Student: What is the target?

Tutor: It is a DUF4279 domain-containing protein from Cohnella, and the sequence used may be just one domain of it.

Student: We begin with this target sequence: MSTRLLSESLVRERFPHLRYVRIHTSGKQTATIYAWDDQLELREEDRANLLKFASAYLTPFVCFNVKPYGQTREERVPAAPEVPDDVREAAMNRGSDLHDIIDVVDRMLAGGRISFDRYDRTNAVVYLTIRSTLPISPIERELIGLYLYELLPLGTQSSVQYI

The starting design is a 66-residue minibinder: QELSFEELEKDPEYLFAVITLHNLADKFGGSDVEAFRKAVEEMKKFDPEEAKKLEKLVDVYEKEQQ

Here is the predicted structure of the unmutated complex.
Amino acid sequence: MSTRLLSESLVRERFPHLRYVRIHTSGKQTATIYAWDDQLELREEDRANLLKFASAYLTPFVCFNVKPYGQTREERVPAAPEVPDDVREAAMNRGSDLHDIIDVVDRMLAGGRISFDRYDRTNAVVYLTIRSTLPISPIERELIGLYLYELLPLGTQSSVQYI
Amino acid sequence: QELSFEELEKDPEYLFAVITLHNLADKFGGSDVEAFRKAVEEMKKFDPEEAKKLEKLVDVYEKEQQ
Repeated sequence: MSTRLLSESLVRERFPHLRYVRIHTSGKQTATIYAWDDQLELREEDRANLLKFASAYLTPFVCFNVKPYGQTREERVPAAPEVPDDVREAAMNRGSDLHDIIDVVDRMLAGGRISFDRYDRTNAVVYLTIRSTLPISPIERELIGLYLYELLPLGTQSSVQYI
Repeated sequence: QELSFEELEKDPEYLFAVITLHNLADKFGGSDVEAFRKAVEEMKKFDPEEAKKLEKLVDVYEKEQQ
């Protein structure tokens, strides 16, 4: 399973001339790779090669699109979040599973636990519940959402219920 | 100690394998044993270790259909 961080790392390693790379889940089982070279262009040869690489080496069941990096603004692609090292390490580990993701998030919760509820296959949404004896602030909820964005595979989203 | 297919679908260790299995099987016509086996074979080409988890899921599913 490839996360956003692992996937971008693999793209940058294979295509070092693509100075600007951003990958974002754009729908269920769909992700977009935004790329420019140092001339701020996405040449057709690079687009075609990048699409072939993504389909062969990133995720075989995600439908990839490849677009010029400048379209990140037009399509309102959020800025890549800054995440703690242990989130980054888990996201970069190809062998990470949901148990590992739950453990990372649990370590960040004071007085709470996160658990898996269900996966909505139709919408590609992972439903999770956080149970806490302490109030979880809106800032903490936003941070948890950003961490889950990086920890889940491309083509999926999360929905967190707070109890 | 053998988990059912339903129990494996709810197991956090297998969630990503379950997601992968269904998504790949959809490309081969849905969620039957034949489509699941095709999904396993496709995954073996891409990631042999993940394919082991997929194959376990399909083995459990197939036994439950008998």

What is the site like?

Tutor: It draws on helix residues of the target such as Tyr57, Leu98 and Ile102, strand residues such as Phe116, Tyr119 and Val126, and loop residues such as Lys28, Pro60, Phe61, Asp97 and Arg121. Every structure and every verdict on binding here comes from computation, not measurement.

Student: What does Ile19→Trp do, in the binder's second helix?

Tutor: It makes a poorer predicted binder than the starting design. Neither has a reliable placement on the target, so there are no contacts to explain the difference. The start remains the running best.

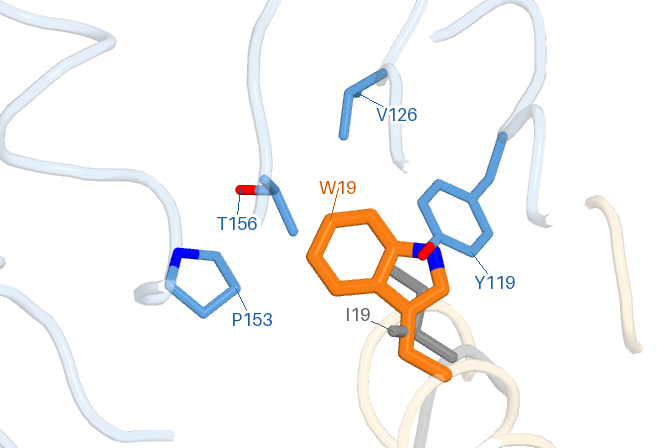
Ile19→Trp near target Tyr119, Val126, Pro153 and Thr156, with the old side chain gray, the new one orange and the target's residues blue. In every panel, a dashed line is a polar contact in that particular model; a bond that most other predictions lack is treated as absent in the text.

Student: And Leu15→Asn, a turn earlier in that helix?

Tutor: This variant comes out behind in the prediction. A hydrophobic side chain gives way to a polar amide, but the binder's position is uncertain both before and after, so no lost contact can be blamed. Leu15 stays.

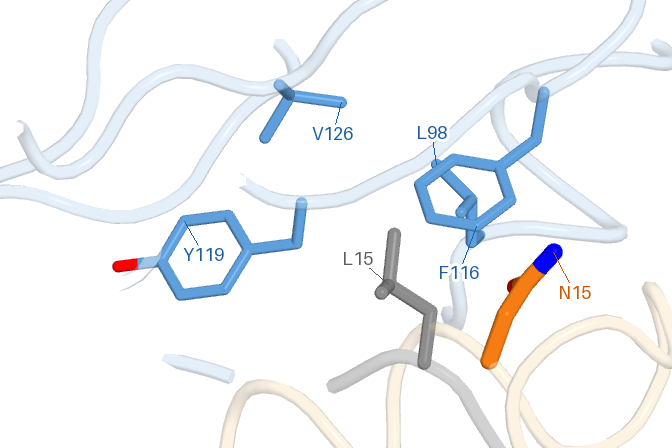
Leu15→Asn with target Leu98, Phe116, Tyr119 and Val126.

Student: What about His22→Tyr, also in the second helix?

Tutor: That is a better predicted binder, and it becomes the running best. The design now takes up a definite position, with Tyr22 against the target's Tyr119 and Arg121. A tyrosine ring can lie against both another aromatic ring and arginine's flat, charged end, so it may anchor the helix better than the smaller histidine.

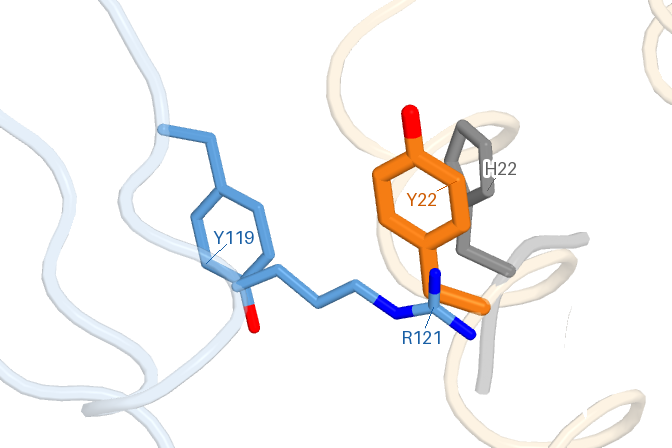
His22→Tyr with target Tyr119 and Arg121.

Student: With that in place, how does Leu15→Phe + Tyr22→Leu fare?

Tutor: It falls behind the running best in the prediction. Leu15 sits among the target's Leu98, Phe116, Tyr119 and Val126, and Tyr22 rests on Tyr119 and Arg121; after the replacements, no convincing arrangement remains. Phenylalanine might crowd the first spot, or leucine might cover the second poorly. The pair doesn't let us separate them, and neither is kept.

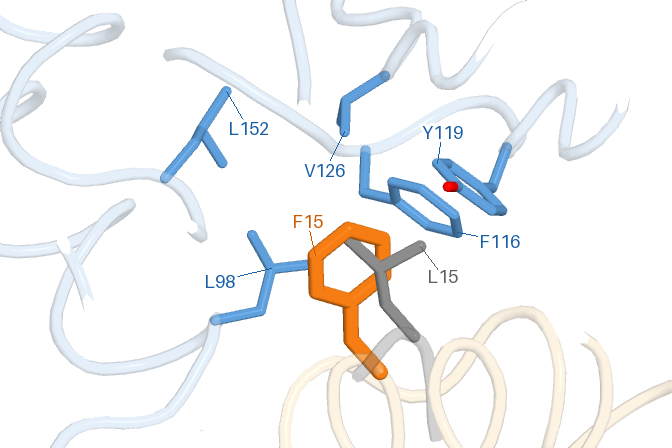
Leu15→Phe with target Leu98, Phe116, Tyr119, Val126 and Leu152.

Student: What does Ile19→Trp do now that the binder has Tyr22?

Tutor: The result is again a poorer predicted binder. Ile19 touches the target's Met1, Tyr119 and Thr156, whereas with tryptophan the binder has no dependable placement. The large double ring may not fit where this helix meets Tyr119.

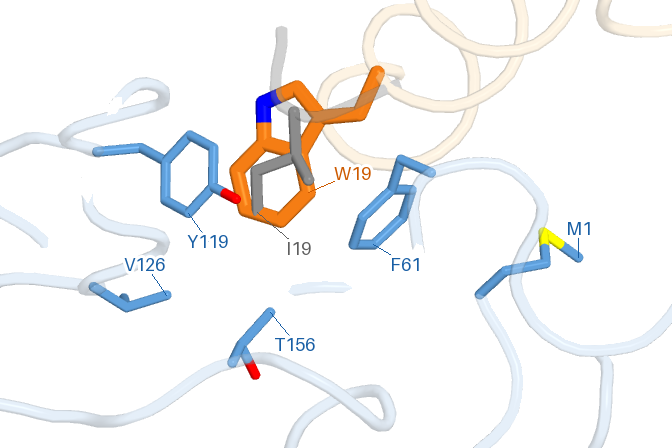
Ile19→Trp with target Met1, Phe61, Tyr119, Val126 and Thr156.

Student: In the binder's third helix, what about Phe46→Met?

Tutor: The prediction puts it behind, so Phe46 stays. The phenylalanine lies on the target's Tyr57 and Pro60. Methionine keeps Pro60 but exchanges Tyr57 for Ala56. Elsewhere, binder Ile19 reaches the target's Phe61 while binder Leu24 leaves it. Losing Tyr57 may matter, although the shifts in the second helix could contribute too.

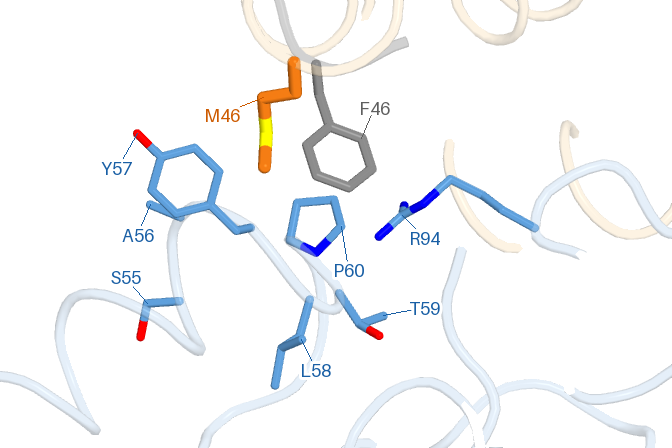
Phe46→Met with target Ala56, Tyr57, Pro60 and their neighbors.

Student: And Glu13→Phe, in the loop before the second helix?

Tutor: It is a poorer predicted binder and is dropped. Glu13 only grazes the target's His99, yet with phenylalanine the binder's placement becomes uncertain. So faint a contact doesn't explain the loss.

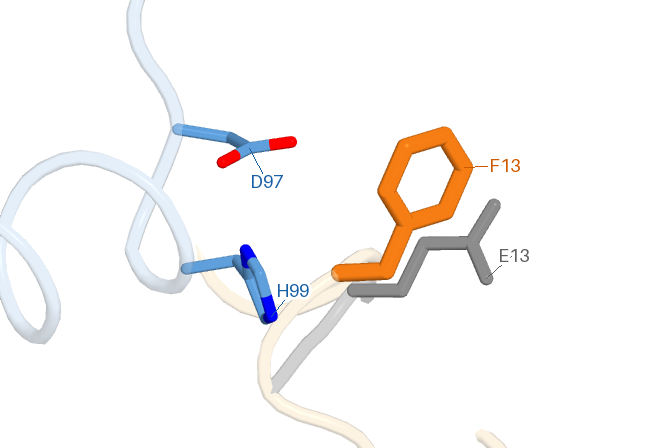
Glu13→Phe with target Asp97 and His99.

Student: Back in the second helix, what happens with Leu24→Ser?

Tutor: This one comes out ahead in the prediction and is the new running best. Leucine touches the target's Pro60 and Phe61, while serine touches only Phe61. But binder Phe16 now meets the target's Leu98 and Leu152, and binder Asn23 forms a hydrogen bond to the backbone of Phe61. Perhaps the smaller side chain lets the whole helix settle more closely.

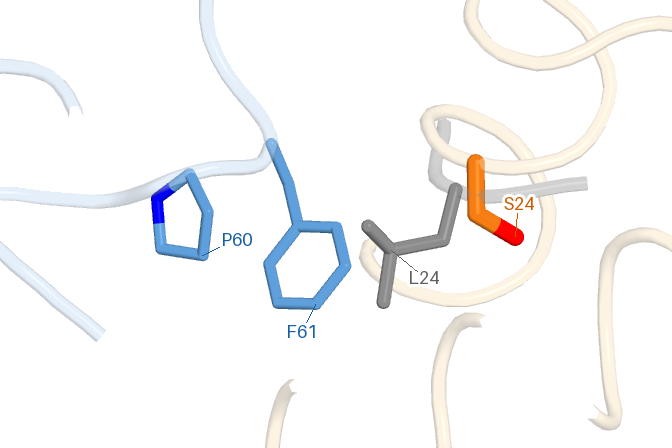
Leu24→Ser with target Pro60 and Phe61.

Student: How does Ile19→Trp do alongside Ser24?

Tutor: It is a far poorer predicted binder. Isoleucine's contacts with the target's Tyr119 and Thr156 give way to no clear arrangement at all. Tryptophan has lost out in each background, which suggests that room is limited here. Ile19 is retained.

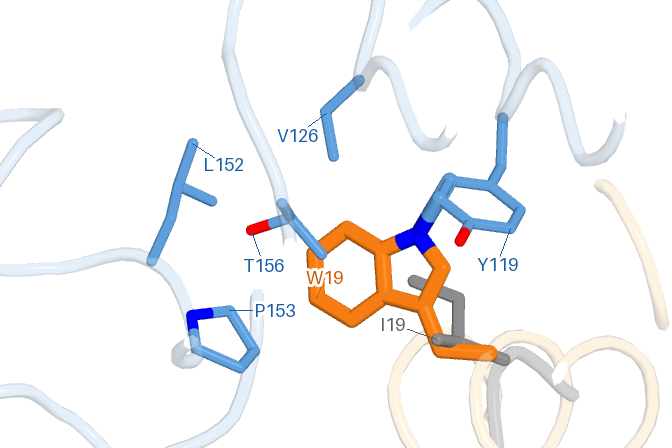
Ile19→Trp with target Tyr119, Val126, Leu152, Pro153 and Thr156.

Student: What about Lys27→Met, further along that helix?

Tutor: Methionine gives a better predicted binder and is carried forward. Lysine makes a hydrogen bond to the backbone of the target's Pro60; methionine gives that up and lies against Phe61. A flexible, uncharged chain suits an aromatic surface, and that packing is plausibly worth more than a bond that water could supply instead.

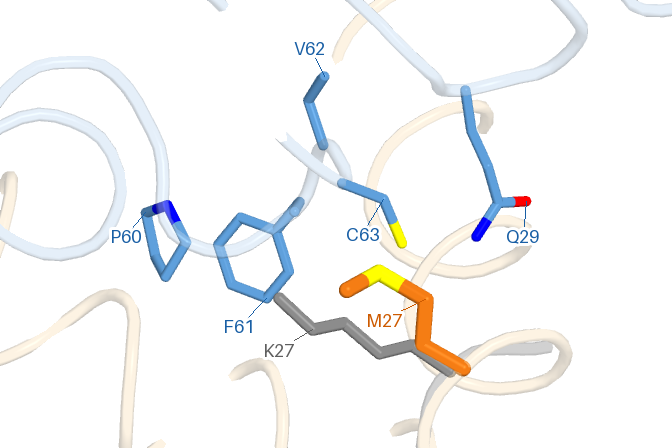
Lys27→Met with target Gln29, Pro60, Phe61, Val62 and Cys63.

Student: And Phe28→Leu + Phe46→Ile, in the binder's second and third helices?

Tutor: Together they come out ahead in the prediction, and both join the running best. Leu28 keeps the contact that phenylalanine has with the target's Phe61. Ile46 holds on to Tyr57 and Pro60 but lets go of Leu58 and Thr59. Binder Met43 moves from Phe61 to Pro60, and binder Asp47 reaches the target's Arg94. Meanwhile binder Thr20 leaves Phe61, and Asn23 loses its hydrogen bond there.

Student: Which replacement gets the credit?

Tutor: We can't tell, since neither appears alone. Smaller hydrophobic side chains may seat the two helices better around this target loop. Size at position 46 can't be the whole story, since methionine comes out behind there; isoleucine differs from it in keeping Tyr57.

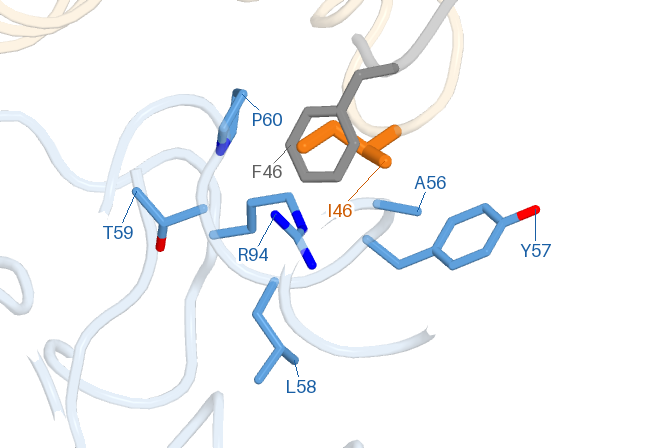
Phe46→Ile with target Tyr57, Leu58, Thr59, Pro60 and Arg94.

Student: What does Tyr22→Met do?

Tutor: It lands far behind in the prediction and is discarded. Methionine still touches the target's Tyr119 and Arg121. Binder Phe16 loses the target's Leu98, while Leu15 gains it and Thr20 regains Phe61. These exchanges hardly account for so large a drop, but a thin chain may be a weak substitute for a broad ring against the same partners.

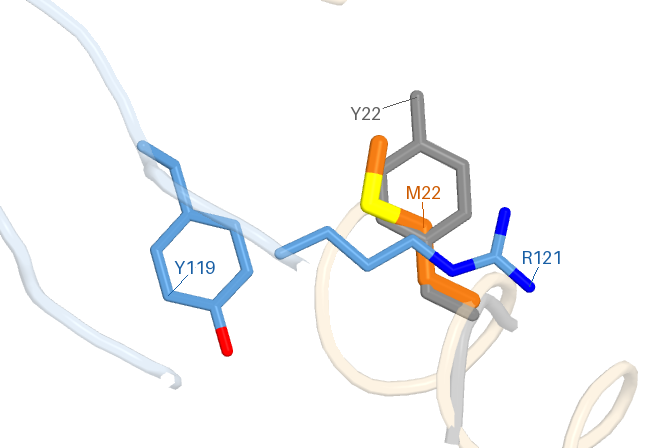
Tyr22→Met with target Tyr119 and Arg121.

Student: And Tyr22→His, restoring the original residue?

Tutor: That too is a far poorer predicted binder, so Tyr22 stays. Histidine keeps both partners and even adds a hydrogen bond to the target's Arg121. Binder Leu15, Phe16 and Thr20 shift as they do with methionine, and binder Pro12 loses its backbone hydrogen bond with the target's Leu98. I infer that tyrosine's larger ring helps hold the entire helix in place, which a local hydrogen bond can't make up for.

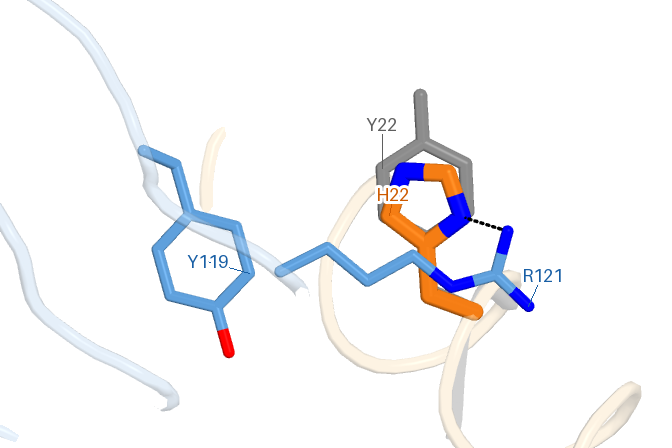
Tyr22→His with target Tyr119 and Arg121.

Student: One turn along, how does Asp26→Leu fare?

Tutor: The prediction places it far behind the running best. Asp26 forms salt bridges with the target's Lys28 and Arg121, and with leucine the binder no longer finds a trustworthy position. Leucine is similar in shape but uncharged, so the likely cause is that those positive side chains lose their partner. Aspartate stays.

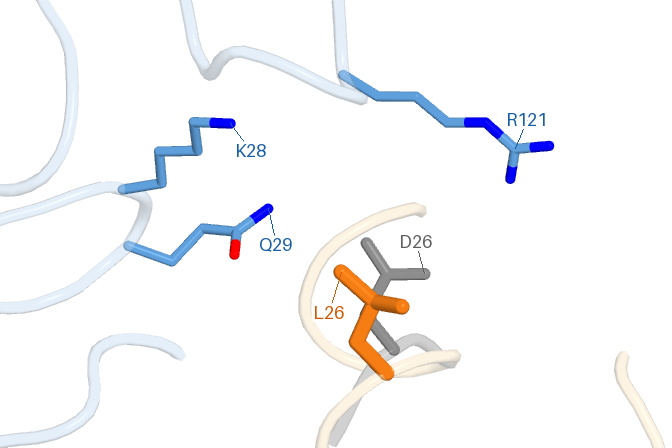
Asp26→Leu with target Lys28, Gln29 and Arg121.

Student: What about Asp26→Trp + Asp47→Gln, the latter in the loop after the third helix?

Tutor: This pair makes a far poorer predicted binder, and neither replacement is kept. Trp26 lies on the target's Gln29 and Cys63, and the salt bridges are gone. Gln47 stays against Arg94 and adds a hydrogen bond to the backbone of the target's Met1.

Elsewhere, binder Leu15 gains Leu98, Thr20 gains Phe61, and Tyr22 bonds to Arg121. Binder Pro12 loses its bond to Leu98 and its contact with Ile102, while Glu13 moves away from the like-charged Asp97. Given the leucine result, I suspect the missing charge at position 26, but the effect of Gln47 isn't isolated.

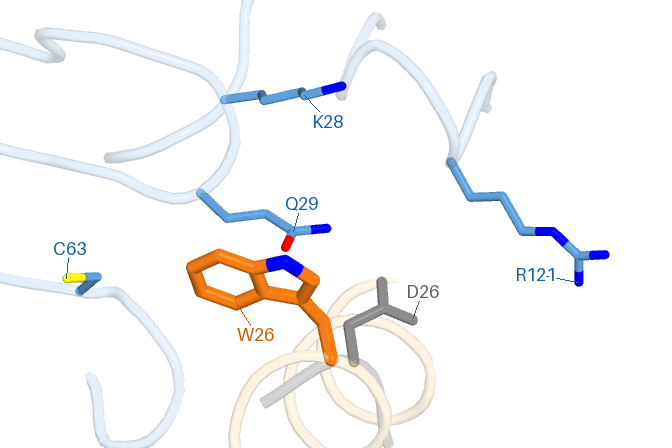
Asp26→Trp with target Lys28, Gln29, Cys63 and Arg121.

Student: And Ala39→Ser, in the third helix?

Tutor: Serine comes out behind in the prediction, so alanine remains. Both touch the target's Phe61, and the only contact gained is between binder Leu15 and the target's Leu98. The contacts give no clear reason, though a hydroxyl may suit this spot on the ring less well than a plain methyl group.

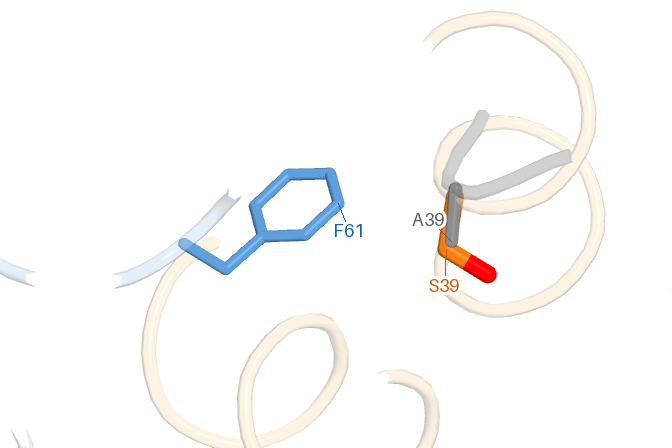
Ala39→Ser with target Phe61.

Student: Which design is best overall?

Tutor: The one carrying His22→Tyr + Leu24→Ser + Lys27→Met + Phe28→Leu + Phe46→Ile. It is a far better predicted binder than the start, and its interface is modelled with confidence.

Its sequence is: QELSFEELEKDPEYLFAVITLYNSADMLGGSDVEAFRKAVEEMKKIDPEEAKKLEKLVDVYEKEQQ

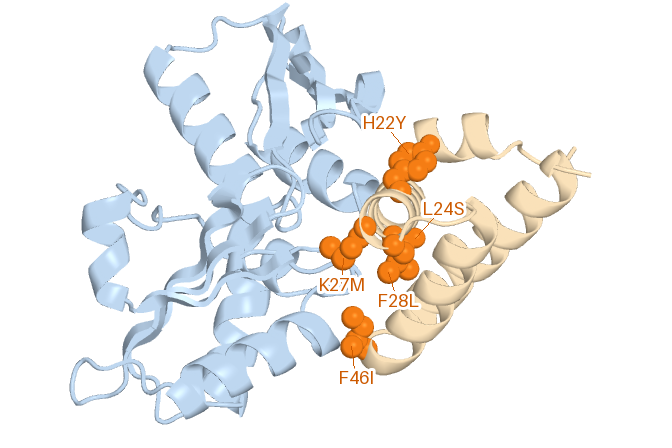
The whole final complex, with the target pale blue, the binder pale orange and the side chains that differ from the start as orange spheres.

Student: So what does this target want from a binder?

Tutor: The predictions favor a second helix that spans a hydrophobic patch, a positive pair and the Phe61 loop. At the patch, binder Leu15 and Ile19 offer moderately sized aliphatic side chains to the target's Tyr119, while Pro12 and Phe16 meet Leu98, though those two are never varied. Next, they favor tyrosine at binder position 22, against Tyr119 and Arg121, and a negative aspartate at 26, pairing with the target's Lys28 and Arg121.

Around the target's Phe61, they favor a small serine at binder position 24, methionine at 27 and alanine at 39. Leu28 on Phe61 and Ile46 on Tyr57 and Pro60 are supported only as a pair.

The things to avoid, by these predictions, are tryptophan at 19, histidine or methionine at 22, and a hydrophobic residue in place of the charge at 26. Phenylalanine at 13, asparagine at 15, serine at 39 and methionine at 46 are also disfavored, for less certain reasons.